The target is an N-acetyltransferase domain-containing protein from Gelatoporiaceae.

Target sequence: MSDEDRFKAYQEFRAERVAGLPDSLKPQKPPHSLALARQTPALPKLERILRAPYSFEPLPPRLHYGYPITVDRLQELALGLGYTPEVPMRSDLKAVAKVMNHIMGEVIEHPADLKLVYCEDKLVGIISLCTNWAPSARWKEIGPKLKEYLGEIEDPKWYLDMDHWYWRSDL

Starting nanobody, numbered sequentially rather than by an antibody scheme: EVQLVESGGGLVQTGDSLRLSCAASGSISDAFFEAWFRQAPGKQRELVARVNIFGSTDYADFAKVRFTISRDTAKQTVYLQMSSLRPEDTAVYYCAVDSSFSQYWGQGTQVTVSS

All structures and outcomes here are computed: a model scores each predicted interface, and nothing is measured experimentally.

## Mutant 1

What happens when the starting nanobody, our first template, has isoleucine 53 changed to valine in CDR2 and phenylalanine 101 to threonine in CDR3?

Prediction: The mutant ranks about level, so the template stays. Val53 rests against target Val71 as isoleucine did, and hydrogen-bonds to the target's Ser91 through the backbone. Phe101 had no stable partner, and Thr101 only grazes target Arg38 and Asp121. Small effects could be cancelling.

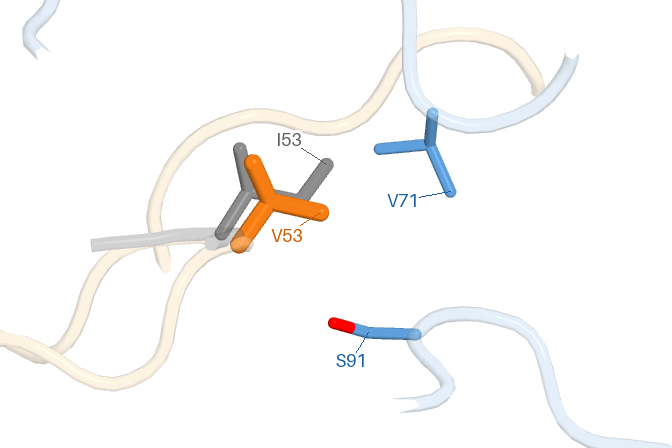
Isoleucine 53 to valine near target Val71 and Ser91, with the old side chain gray, the new one orange and target residues blue. Each close-up shows one of several predicted models, with close polar atoms joined by dashes; a bond that most other predictions lack is treated as absent in the text.

## Mutant 2

How does the template respond to phenylalanine 32 to leucine and phenylalanine 33 to tyrosine in CDR1, plus asparagine 52 to glutamate in CDR2?

Prediction: Superior by the score, this becomes the template. Leu32 keeps target Leu116 and Leu123 but releases Val124. Tyr33 adds both leucines to its contact with target Met162, and Glu52 lies against Leu116, which asparagine only brushed. Binder Ser100 gains hydrogen bonds to target Arg38 and Leu123. Fuller coverage of the hydrophobic leucines may help, though no single mutation can take the credit.

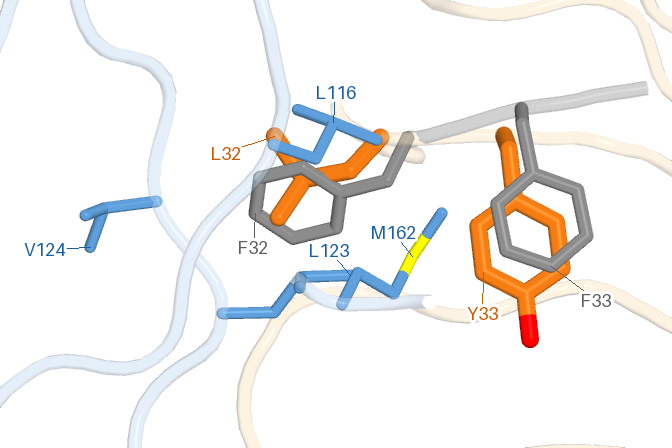
Phenylalanine 32 to leucine and phenylalanine 33 to tyrosine, with target Leu116, Leu123, Val124 and Met162.

## Mutant 3

What does serine 99 to phenylalanine do in CDR3?

Prediction: It ranks better and is carried forward. Neither side chain holds a steady contact with the target, so local contacts do not explain the gain. Binder Asp30 acquires a salt bridge to target Arg90, suggesting an indirect effect.

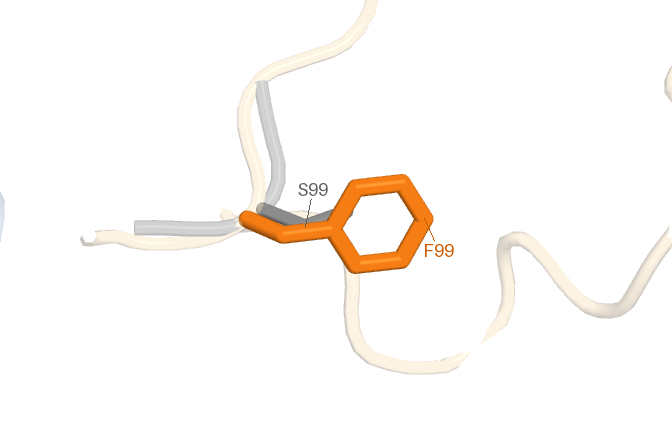
Serine 99 to phenylalanine, with no target residue close enough to draw.

## Mutant 4

Does leucine 32 to valine make a difference in CDR1?

Prediction: The mutation is predicted to destabilize the complex and is dropped. Val32 still touches target Leu116 and Leu123, but binder Asp98 loses contact with Leu123. The shorter, β-branched side chain may fit this patch less snugly.

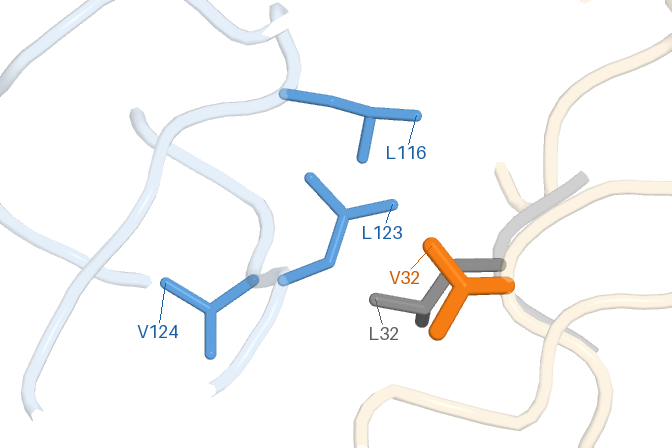
Leucine 32 to valine beside target Leu116, Leu123 and Val124.

## Mutant 5

What follows from arginine 50 to tryptophan in CDR2, with serine 100 to threonine and phenylalanine 101 to valine in CDR3?

Prediction: The mutant ranks far worse and is discarded. The model cannot place it reliably, so its contacts are unknown. In the template, Arg50 lies against target Met162 and forms a salt bridge with Asp163, which tryptophan cannot do. Ser100 hydrogen-bonds to target Arg38 and Leu123, and Phe101 touches Lys122. Any of the three mutations could be responsible.

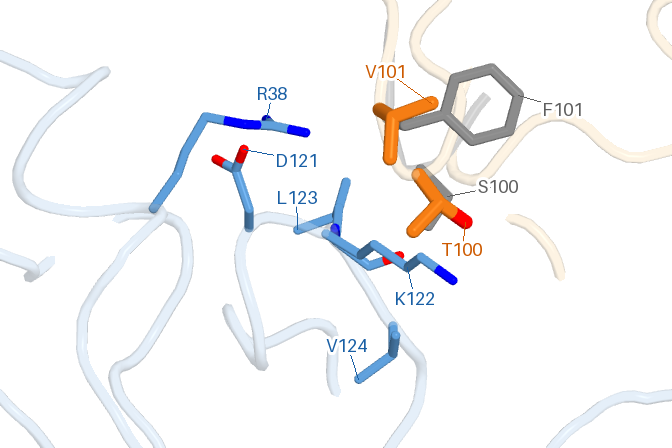
Serine 100 to threonine and phenylalanine 101 to valine, laid onto the template's pose near target Arg38, Lys122 and Leu123.

## Mutant 6

How do phenylalanine 54 to glutamine in CDR2 and serine 100 to methionine fare together?

Prediction: They are far inferior by the score, with no trustworthy pose, and are not kept. Phe54 sits among target Val71, Leu74, Leu114 and Gly125, a nonpolar site unlikely to suit an amide. Methionine also lacks the hydroxyl with which Ser100 bonds to the backbone of target Leu123. The two effects cannot be separated.

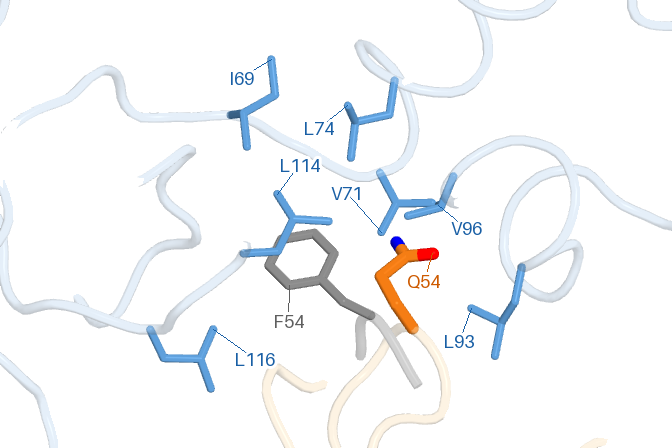
Phenylalanine 54 to glutamine, laid onto the template's pose near target Val71, Leu74 and Leu114.

## Mutant 7

What is the effect of glutamate 52 to histidine and aspartate 58 to serine, both in CDR2?

Prediction: The pair ranks worse, leaving the template in place. His52 keeps the contact with target Leu116, and Ser58 removes a negative charge near target Asp163, which looks helpful. However, binder Ser100 loses its backbone-to-backbone hydrogen bond with target Leu123, so a shift in the fit may outweigh that relief.

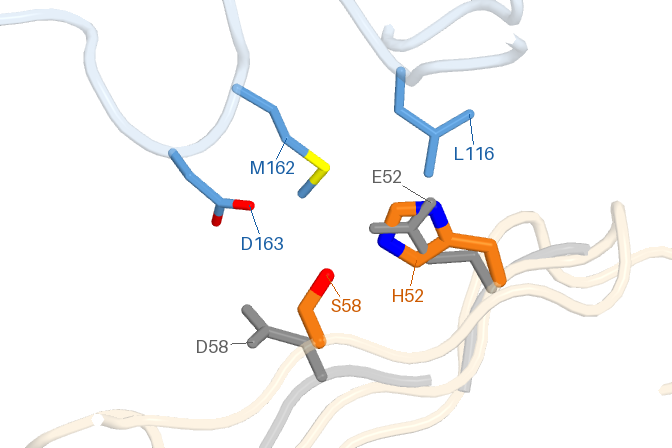
Glutamate 52 to histidine and aspartate 58 to serine, with target Leu116, Met162 and Asp163.

## Mutant 8

What comes of aspartate 30 to tryptophan in CDR1?

Prediction: This mutation is predicted to destabilize the complex severely and is rejected. Asp30 lies against target Arg90 in a salt bridge, whereas the mutant has no dependable pose. Lost charge pairing, added bulk or both are plausible causes.

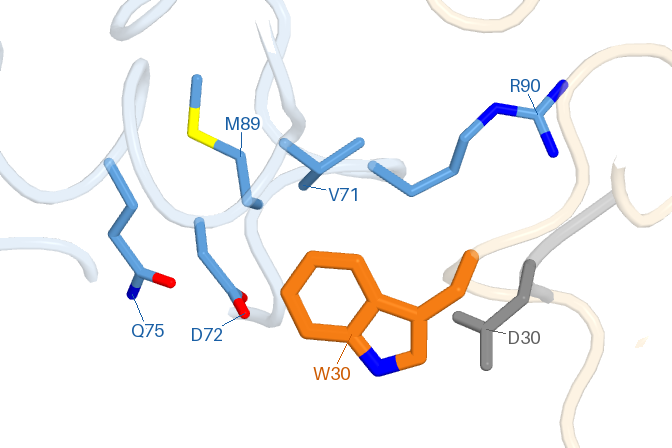
Aspartate 30 to tryptophan, with nearby target residues including Met89 and Arg90.

## Mutant 9

How does serine 100 to asparagine compare with the template?

Prediction: It is inferior by the score and is set aside. Asn100 touches target Lys122 and keeps a side-chain hydrogen bond to the Leu123 backbone, but loses serine's backbone bonds with Arg38 and Leu123. Binder Leu32 and Tyr33 lose target Leu116, Tyr33 also loses Leu123, and Glu52 nears the like-charged target Asp163. The larger residue seems to displace the binder, despite new contacts from Phe101 to target Arg38 and Tyr118.

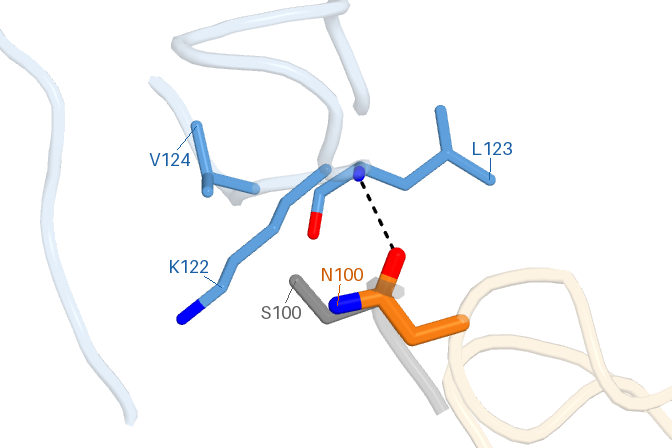
Serine 100 to asparagine beside target Lys122, Leu123 and Val124.

## Mutant 10

What does phenylalanine 101 to threonine do on its own?

Prediction: It is predicted to stabilize the complex and joins the template. Thr101 touches target Lys122 as phenylalanine did, and binder Ser29 gains a backbone hydrogen bond to target Arg90. A small polar residue may suit these charged surroundings. The same mutation brought no net gain in mutant 1, so its benefit may depend on the other residues present.

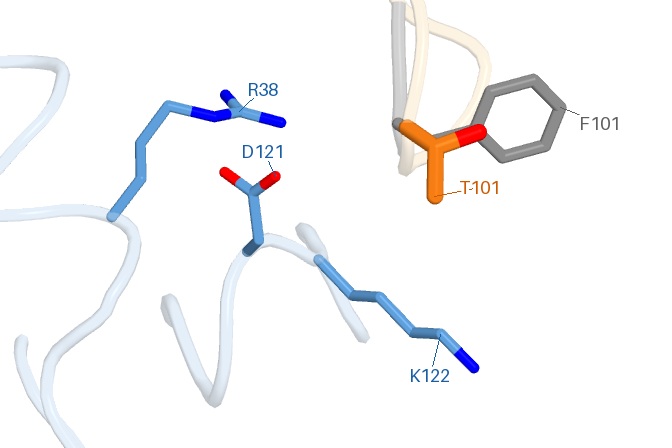
Phenylalanine 101 to threonine near target Arg38, Asp121 and Lys122.

## Mutant 11

Where does phenylalanine 54 to leucine leave the design?

Prediction: It ranks far worse, and Phe54 stays. Leucine retains target Leu114 but loses Val71, Leu74 and Gly125. Hydrophobicity alone appears insufficient: the site probably needs the ring's reach and flat shape.

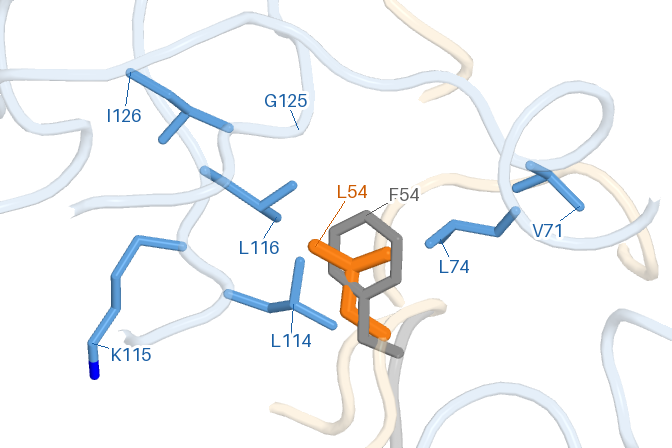
Phenylalanine 54 to leucine among target residues including Val71, Leu74, Leu114 and Gly125.

## Mutant 12

What results from tyrosine 33 to tryptophan with phenylalanine 54 to aspartate?

Prediction: The mutant is far inferior by the score, cannot be positioned with confidence and is dropped. Aspartate would bring a charge into Phe54's nonpolar site, a likely cause given mutant 11. Tryptophan might also crowd Tyr33's target partners, Leu116, Leu123 and Met162, but its effect is not isolated.

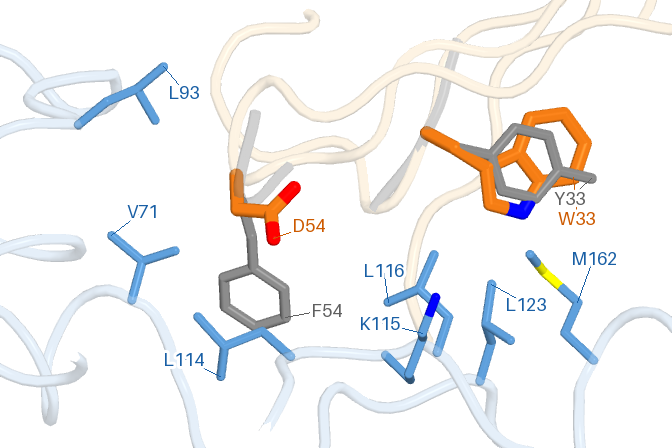
Tyrosine 33 to tryptophan and phenylalanine 54 to aspartate, laid onto the template's pose near target Val71, Leu114, Leu116 and Met162.

## Mutant 13

Does glutamate 52 to glutamine matter?

Prediction: The ranking is essentially unchanged, and the template keeps Glu52. Both side chains rest on target Leu116, although binder Ser29 loses its hydrogen bond to target Arg90. Shape seems to matter more than charge at position 52.

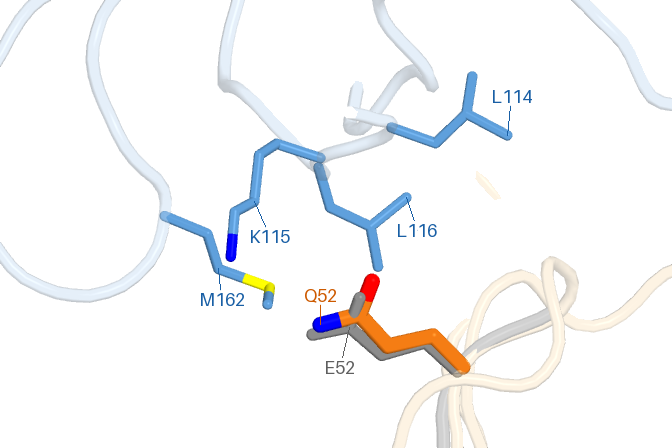
Glutamate 52 to glutamine, with target Leu114, Lys115, Leu116 and Met162.

## Mutant 14

What happens with aspartate 58 to alanine in CDR2 and aspartate 98 to threonine in CDR3?

Prediction: The pair ranks better and gives a new template. Ala58 makes no lasting contact but ends the like-charge encounter with target Asp163. Thr98 gives up a salt bridge to target Arg38 and only skims Leu123, where aspartate packed. Binder Ser29 settles against target Arg90, while Thr101 loosens from Lys122. Relieved repulsion may outweigh the losses, but neither mutation is tested alone, and removing that charge did not suffice in mutant 7.

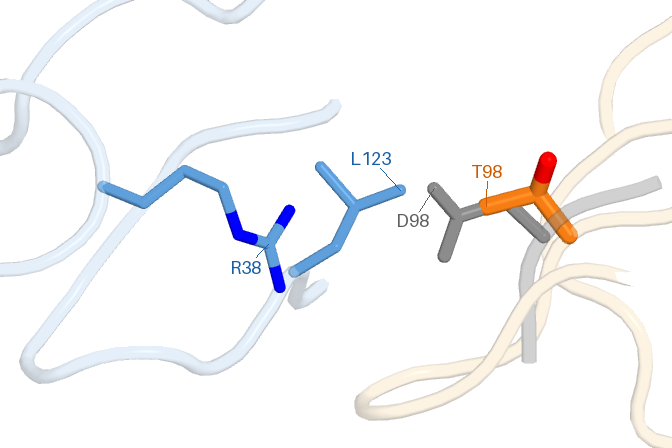
Aspartate 98 to threonine near target Arg38 and Leu123.

## Mutant 15

How do leucine 32 to isoleucine, glutamate 52 to phenylalanine and threonine 101 to histidine perform together?

Prediction: They are predicted to destabilize the complex greatly and are not kept. Ile32 retains target Leu116 and Leu123, and Phe52 adds Met162 to its Leu116 contact. His101 presses on target Asp121 and Lys122, which threonine only grazed, and hydrogen-bonds to the Asp121 backbone. Meanwhile, binder Arg50 loses target Met162 and Ser29 loses Arg90. These modest losses do not clearly explain so large a drop.

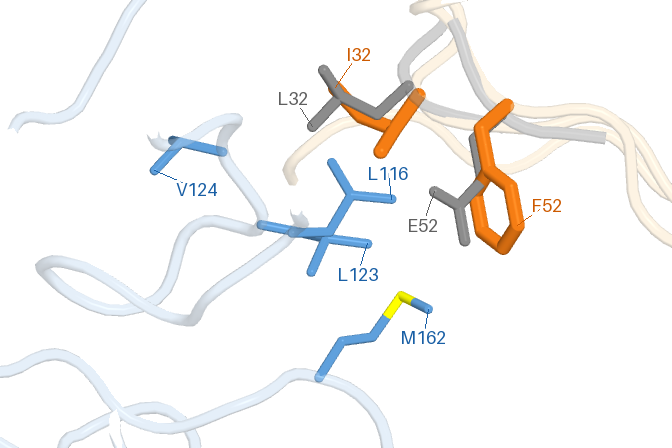
Leucine 32 to isoleucine and glutamate 52 to phenylalanine, with target Leu116, Leu123, Val124 and Met162.

## What the target favors

Mutant 14 is the best design overall, ranking far better than the start with a confidently predicted interface. It combines the mutations of mutants 2, 3, 10 and 14.

Final sequence: EVQLVESGGGLVQTGDSLRLSCAASGSISDALYEAWFRQAPGKQRELVARVEIFGSTAYADFAKVRFTISRDTAKQTVYLQMSSLRPEDTAVYYCAVTFSTSQYWGQGTQVTVSS

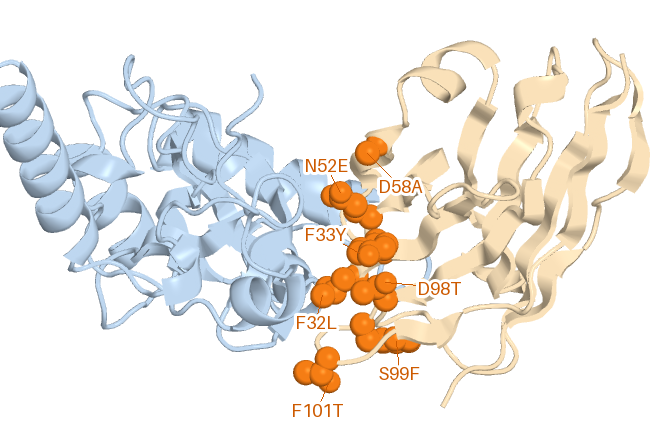
The final complex, with the target pale blue, the binder pale orange and side chains that differ from the start as orange spheres.

The predictions favor a hydrophobic center: binder Phe54 against target Val71, Leu74, Leu114 and Gly125, Ile53 on Val71, and Leu32 and Tyr33 over Leu116 and Leu123. Glutamate or glutamine at binder position 52 also covers Leu116. Around this, they favor complementary charges, with binder Asp30 facing target Arg90 and binder Arg50 facing Asp163, and a small Ser100 hydrogen-bonded to the target's Leu123 backbone. Phe99 and Thr101 help, perhaps indirectly, as does the uncharged pair Ala58 and Thr98.

The predictions argue against replacing the ring at binder position 54, enlarging Ser100 or putting tryptophan at 30. More tentatively, they disfavor β-branched residues at 32, rings at 52 and losing Arg50.